Biochemist: This site mixes greasy side chains with charged ones, so a binder must bury nonpolar surface without stranding a charge away from water. It belongs to a transglycosylase SLT domain-containing protein from Lysobacter capsici.

The target sequence, possibly a single domain: MKAPDQAIVAQCFKESAFDECAGKGKHSAKGLMQVQPNAIKQVYAVRLKAKLGKTPSDIQKAAAFKEAKAAYDNDELYKGATNIQIGTEYLQYWLDKSNGDIAKAYAGYRGPEEPTYYNKIKITADKMDADPNSIKPLLEMKDLK

The starting 63-residue minibinder: MFLFDLPDVDPDPKGPPDVLAKFLAYVRRVKSGSGWSPEEADELSDDFKELAKLIIKEEKKKK

Folding the sequences together gives this model.
């Protein structure tokens, strides 16, 4: 992928249409990047591992999961900056887990329910890179298969 | 943070709506691992609202 920053922008648009409050009162995926409970738990566990410099114990992971659930329940994910930070860290987790295979990383991020997810993001990001003065690539994403 | 750590050409800020350019800059800051000040978080929230308004306006022009 040659336009990774644009890919994050396209992802935010696809997930939420840039609505910081997307999903509120409707479903478990929250905010700009539609972060779900398992995603923020995984991010907190990864952050804990980095802080400790080693694999956390089961007790330490459980504490990190409890903190992640508290943040999720306290609607921290409807704060745009927080949401993007958590969502991009979750994508990075999948990228690391996929040994840098971006298609696999996006498949992990979105899950099997939308197999065209990466293709739509990639095409849109490439269009944004080629036409940096326009939001047309974002508007055209709904017409992709 | 090494999210999509690819060689990059200088992101040209000219031409796109200022809001879109600001959003790209914020994404790049997240990728660099920089923290957010409260002021930056408020600006980002305002930028999302303006970008959403721009998209709604452009969708209406298609009708």
């Amino acid at each position: 992928m040659k336009a990774p920053d644009q890919a994050i922008v396209a992802q935010c648009f696809k997930e939420s249409a840039f609505d910081e409050c997307a999903g509120k009162g409707k479903h478990s995926a929250k905010g700009l990047m539609q972060v779900q409970p398992n995603a923020i738990k995984q991010v907190y566990a990864v952050r804990l591992k980095a802080k400790l410099g080693k694999t956390p114990s089961d007790i330490q992971k459980a504490a990190a999961f409890k903190e992640a659930k508290a943040a999720y329940d306290n609607d921290e994910l409807y704060k745009g900056a927080t949401n993007i930070q958590i969502g991009t860290e979750y994508l990075q987790y999948w990228l690391d887990k996929s040994n840098g295979d971006i298609a696999k990383a996006y498949a992990g991020y979105r899950g099997p329910e939308e197999p065209t997810y990466y293709n739509k993001i990639k095409i849109t990001a490439d269009k944004m890179d080629a036409d940096p003065n326009s939001i047309k690539p974002l508007l055209e994403m709904k017409d992709l298969k | 943070m090494f999210l999509f750590d690819l060689p990059d050409v200088d992101p040209d800020p000219k031409g796109p709506p200022d809001v879109l350019a600001k959003f790209l800059a914020y994404v790049r800051r997240v990728k660099s691992g920089s923290g957010w000040s409260p002021e930056e978080a408020d600006e980002l929230s305002d930028d999302f609202k303006e970008l959403a308004k721009l998209i709604i306006k452009e969708e209406k022009k298609k009708k």

Structural biologist: Every structure and every verdict on binding here is computed, not measured. Each variant is built on the incumbent, the best design so far, and compared with it.

Biochemist: What does F48Y/A52P do in the binder's second helix?

Structural biologist: Predicted affinity is about the same, so the start remains the incumbent. Neither design docks convincingly, which leaves no contacts to interpret.

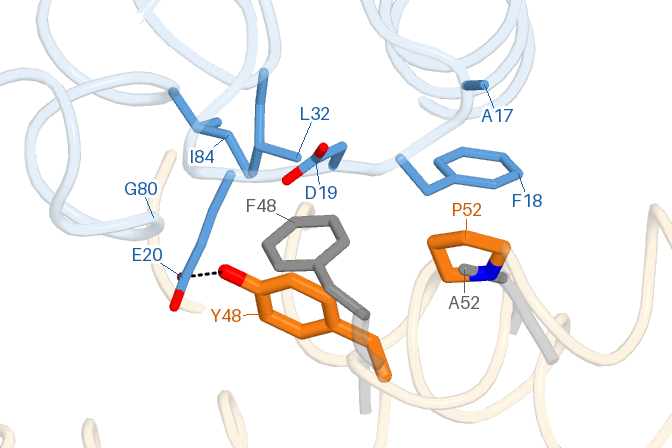
F48Y/A52P near target F18, E20 and L32, with old side chains gray, new ones orange and target residues blue. The close-ups each come from a single predicted structure, whose polar contacts are dashed; some don't hold up in repeat predictions, and the text doesn't count them.

Biochemist: And K31R/I55M, one swap in each helix?

Structural biologist: Predicted affinity increases, and this becomes the incumbent. A credible complex appears. Binder R31 forms a salt bridge with target D5, hydrogen-bonds to K2 and the A3 backbone, and lies against I8 and T88. Binder M55 nestles among target F13, F18, I135, L138 and L139. Arginine's branched hydrogen-bonding head and methionine's flexible nonpolar chain plausibly suit these surroundings, but neither swap earns the credit alone.

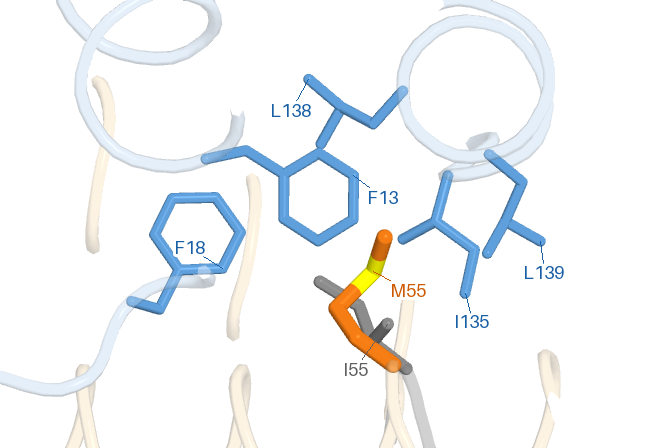
I55M with target F13, F18, I135, L138 and L139.

Biochemist: What about V27M/R31I in the first helix?

Structural biologist: The pair is predicted to destabilize the complex, and the docking becomes uncertain. Isoleucine cannot supply arginine's salt bridge to target D5, and methionine may crowd the spot where binder V27 meets target D5 and I8.

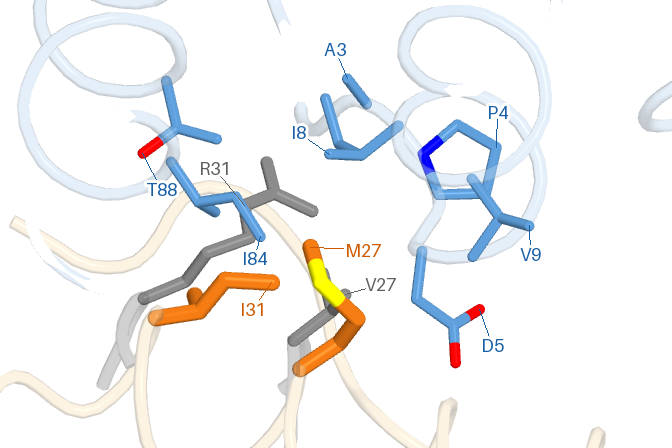
V27M/R31I with target A3, D5, I8 and T88.

Biochemist: How does F48L/M55E fare?

Structural biologist: It is predicted to be tolerated, without displacing the incumbent. Binder residue 48 trades target L32, G80 and I84 for F18, while E55 leaves methionine's greasy patch for target A17. Binder L20 and F23 pick up target L138 and L32, so a shifted fit may compensate.

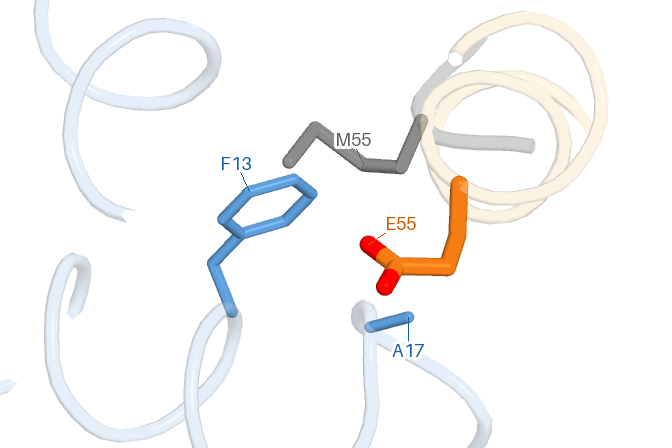
M55E near target F13 and A17, with the old binder laid onto the new pose.

Biochemist: What follows from L24A/L54V, which shortens both side chains?

Structural biologist: Predicted affinity hardly moves. Binder L24 covers target D5, Q6 and V9, whereas alanine only grazes V9, and residue 54 loosens its hold on target I135. Neither leucine seems essential, though binder P16 and L20 gain contacts that may offset the loss.

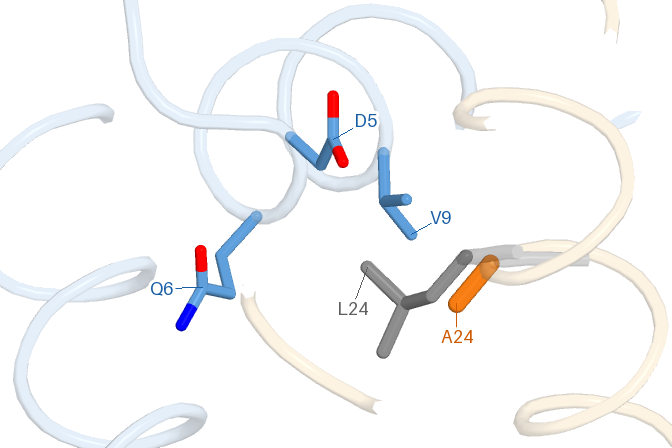
L24A with target D5, Q6 and V9.

Biochemist: And E59W/K62W, near the binder's C-terminus?

Structural biologist: The result is computed to be neutral. Binder W59 keeps target L139 and adds F13. W62 also reaches L139, giving up both a salt bridge to target D143 and a repulsion from K142. Gains and losses may cancel.

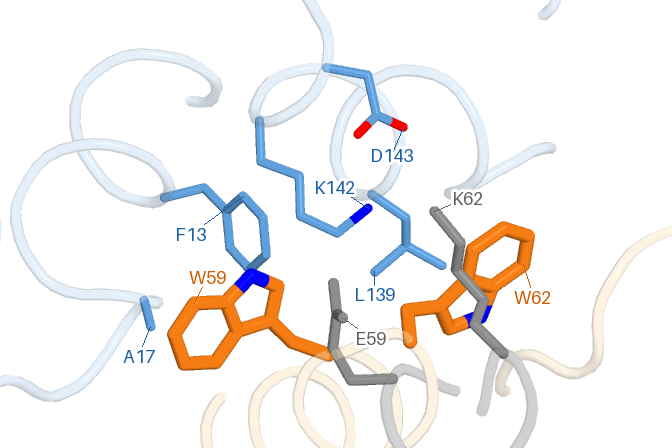
E59W/K62W with target F13, L139, K142 and D143.

Biochemist: What happens with R28Q/R31M?

Structural biologist: Predicted affinity decreases, and no reliable placement remains. Both binder arginines pair with target D5 in the incumbent, so leaving that carboxylate without either partner is a likely cause.

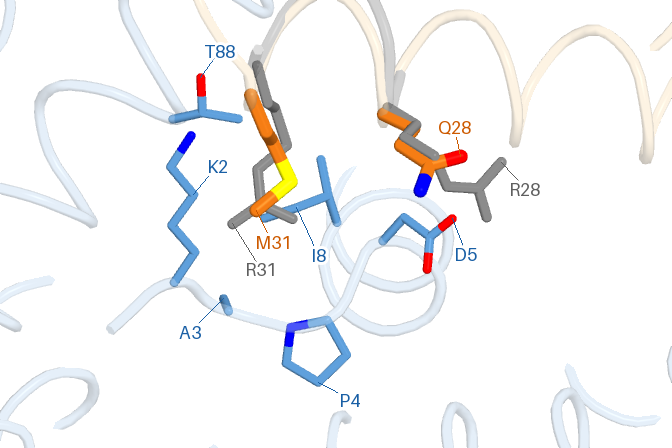
R28Q/R31M with target K2, A3, D5 and I8.

Biochemist: How about L51I/E59M in the second helix?

Structural biologist: Predicted affinity is essentially unchanged. Binder M59 adds target F13 to its L139 contact, but I51 loses leucine's contact with target F18. One swap could be masking the other.

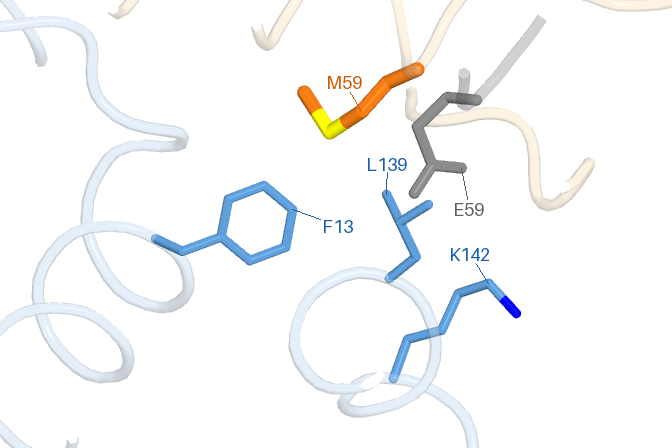
E59M with target F13, L139 and K142.

Biochemist: What does V27Y/E58I give?

Structural biologist: It is predicted to be severely damaging, with no trustworthy binding mode. Tyrosine may be too big for valine's place against target D5 and I8. Binder E58, which lies along target I135 and L139, changes too, so the blame is uncertain.

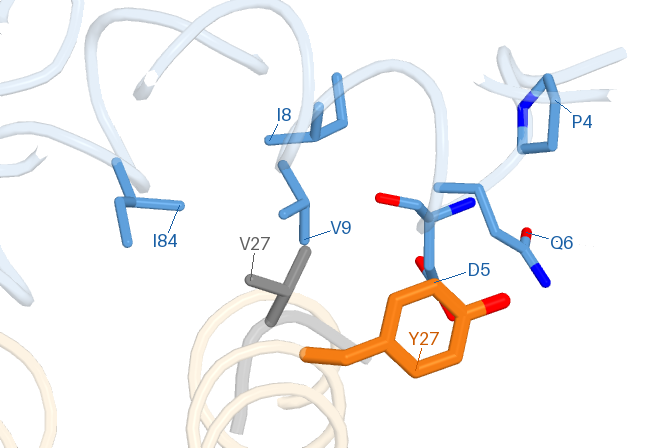
V27Y near target D5, I8 and V9, with the variant laid onto the earlier design's pose.

Biochemist: And L44Y/F48Y, both in the second helix?

Structural biologist: These swaps are predicted to be tolerated, with no gain. Binder Y48 keeps target L32 and G80 and hydrogen-bonds to E20, but binder S45 loses its own bond to that glutamate. Y44 gives up leucine's contact with target A81. It looks like an even exchange.

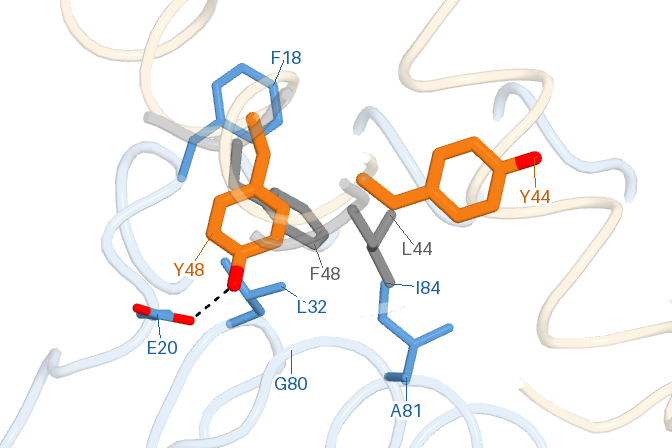
L44Y/F48Y with target E20, L32, G80 and A81.

Biochemist: What comes of F23Y/A52S, which adds a hydroxyl to each helix?

Structural biologist: Predicted affinity stays level. Binder Y23 keeps target V9 and F18 while exchanging I84 for C12. S52 trades contact with target F18 for a hydrogen bond to the A17 backbone. Both hydroxyls apparently fit here without net benefit.

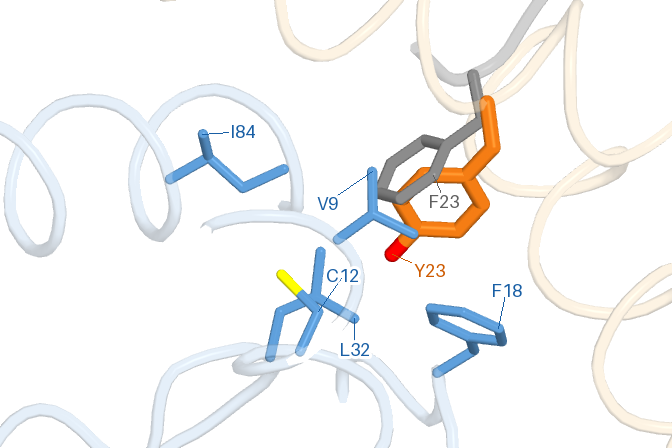
F23Y with target V9, C12, F18 and I84.

Biochemist: How does R31D/E59Q compare?

Structural biologist: It is computed to be unfavorable, and the binder's position is no longer defined. Aspartate would put a negative charge beside target D5, replacing attraction with repulsion. That seems the likelier culprit, although E59Q, by target L139, is not tested separately.

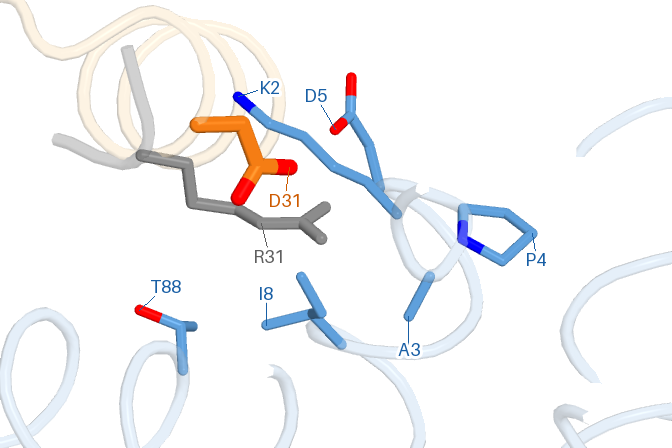
R31D with target K2, A3, D5 and I8.

Biochemist: What about L24H/R28A in the first helix?

Structural biologist: Predicted affinity is comparable to the incumbent's. Binder H24 still touches target Q6 and V9, while A28 only brushes D5. The salt bridge from residue 28 thus appears dispensable here, with R31 still present.

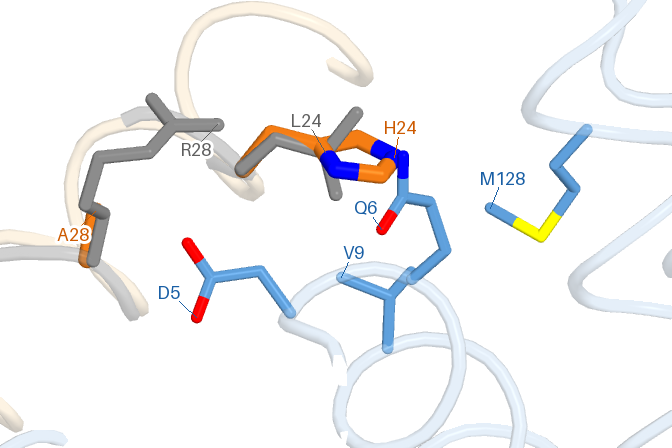
L24H/R28A with target D5, Q6 and V9.

Biochemist: And L24D/E59K?

Structural biologist: Predicted affinity is lower, and the model cannot settle on a docking. Binder D24 would sit near target D5, and binder K59 near target K142. Either like-charge pairing could be responsible, and repulsion would explain why position 24 accepts uncharged alanine and histidine.

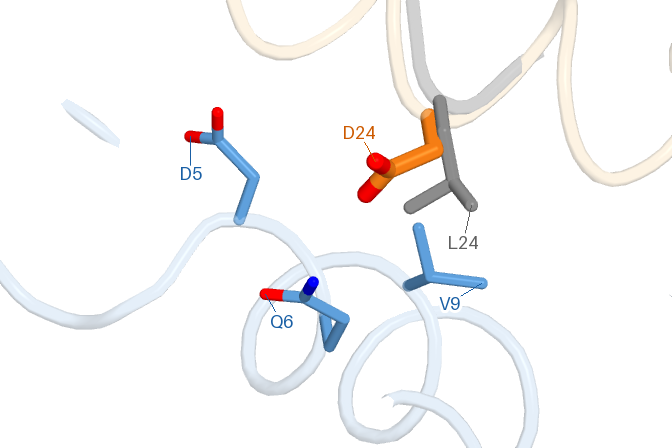
L24D with target D5, Q6 and V9.

Biochemist: What does F23Y/R28M do?

Structural biologist: This combination is predicted to destabilize the complex, leaving its geometry in doubt. Binder residue 28 can no longer pair with target D5, yet R28A is tolerated in another variant, as is F23Y. The contacts don't explain this result.

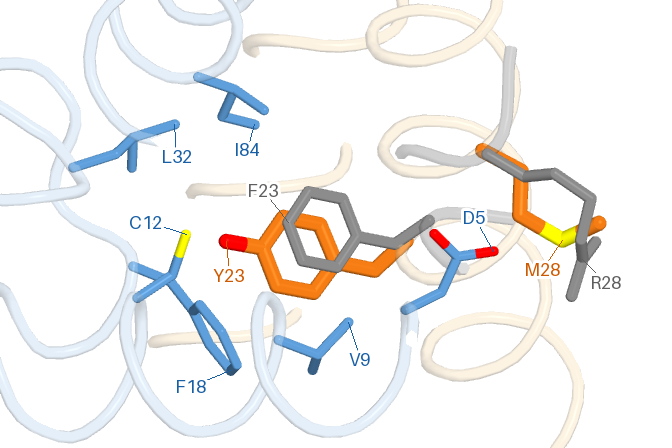
F23Y/R28M with target D5, V9, F18 and I84.

Biochemist: How does R31F/A52T turn out?

Structural biologist: Predicted affinity decreases, with no dependable structure for the complex. Phenylalanine offers nonpolar surface but cannot replace arginine's side-chain bonds to target A3 and D5. Threonine might also crowd target F18, beside binder A52.

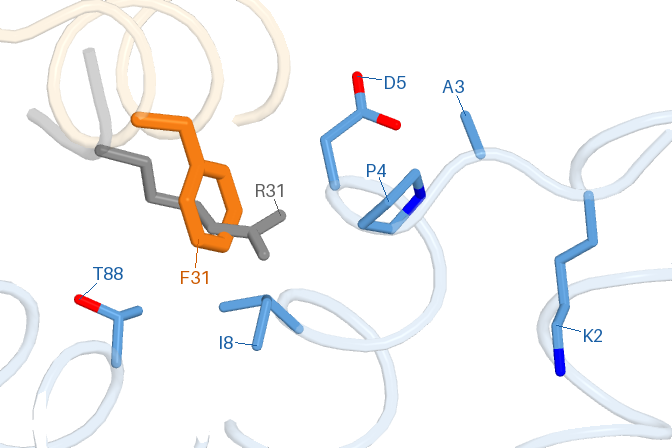
R31F with target A3, D5, I8 and T88.

Biochemist: And P17L/V27E in the first helix?

Structural biologist: The swaps are predicted to be damaging, and the docking is again unresolved. Binder E27 would press a carboxylate against target D5 and I8, probably a poor match for both. Replacing binder P17, which touches target N133, may contribute.

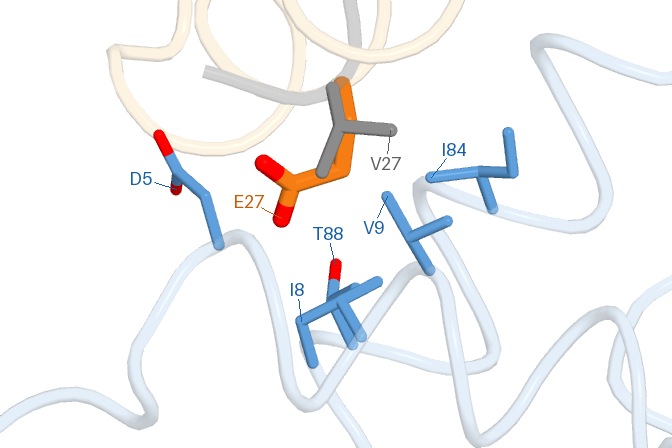
V27E with target D5, I8 and V9.

Biochemist: What about A21Q/V30T, in the same helix?

Structural biologist: They are predicted to be advantageous, and this variant becomes the incumbent. Binder A21 has no consistent partner, but glutamine reaches the backbone of target P132 with a hydrogen bond. T30, similar in shape to valine, keeps target I84 and Q85 and adds A81. Binder Y26 also bonds to the target A81 backbone, though it does so in several neutral variants too. Added reach and a closer fit may both help.

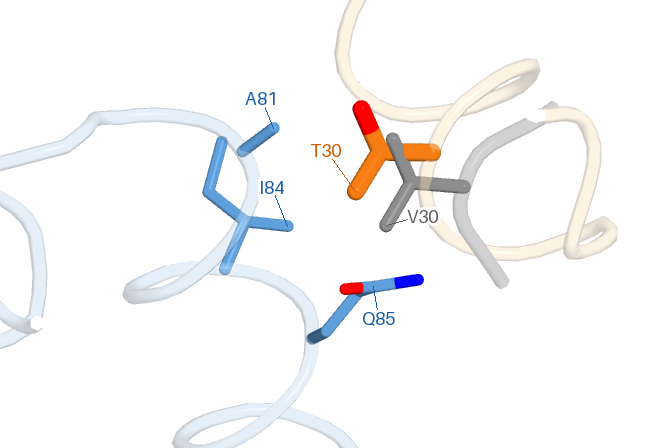
V30T with target A81, I84 and Q85.

Biochemist: What does A52G/E59L do in the second helix?

Structural biologist: Predicted affinity increases greatly, making this the incumbent. Binder E59 only skims target F13, L139 and K142, whereas leucine rests against them. G52 retreats to light contact with target A17 and F18, while binder I56 gains target F13 and binder K49 gains target D19. Removing the methyl group may let the helix settle differently. Tryptophan and methionine at 59 also reach F13 without a net gain, so nonpolar contact alone seems insufficient, and the credit belongs to the pair.

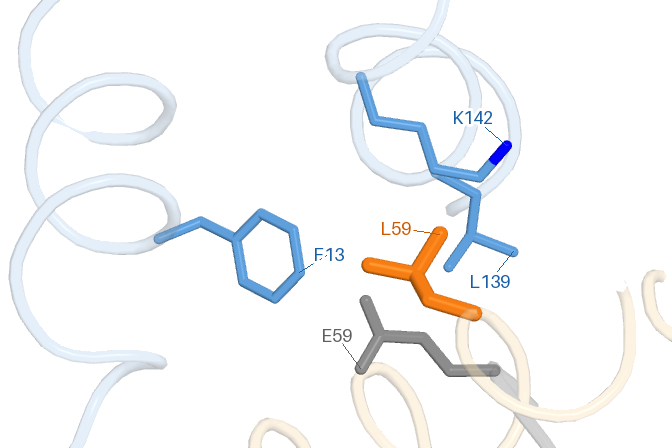
E59L with target F13, L139 and K142.

Biochemist: Which design comes out best overall?

Structural biologist: That one, carrying A21Q/V30T/K31R/A52G/I55M/E59L. Its predicted affinity is far higher than the start's, and its interface is modeled with confidence.

The final sequence: MFLFDLPDVDPDPKGPPDVLQKFLAYVRRTRSGSGWSPEEADELSDDFKELGKLMIKELKKKK

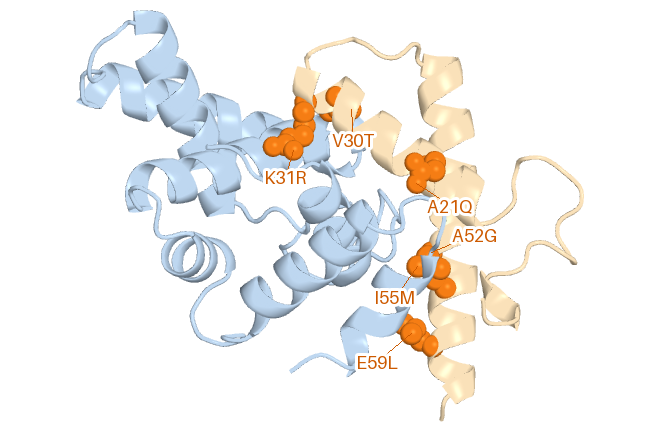
The whole final complex, target pale blue and binder pale orange, with side chains that differ from the start as orange spheres.

Biochemist: So what does this target want from a binder?

Structural biologist: The predictions favor two helices that combine a polar anchor with broad nonpolar contact. In the first, they favor arginine at 31 against target D5 and the A3 backbone, and compact valine at 27 against I8 and V9. Every variant replacing either is computed to be worse, though always with a second swap. Binder aromatics at 23 and 26 cover target F18 and I84 respectively, while glutamine at 21 and threonine at 30 are favored together.

In the second helix, they favor binder M55, I56 and L59 over the greasy patch around target F13 and L139, with glycine at 52. Binder positions 44, 48, 51, 54 and 62 look more forgiving, and even 55 accepts glutamate when the fit shifts. The predictions argue against bulk at 27, acidic side chains at 24, 27 or 31 near target D5, and probably lysine at 59 near target K142.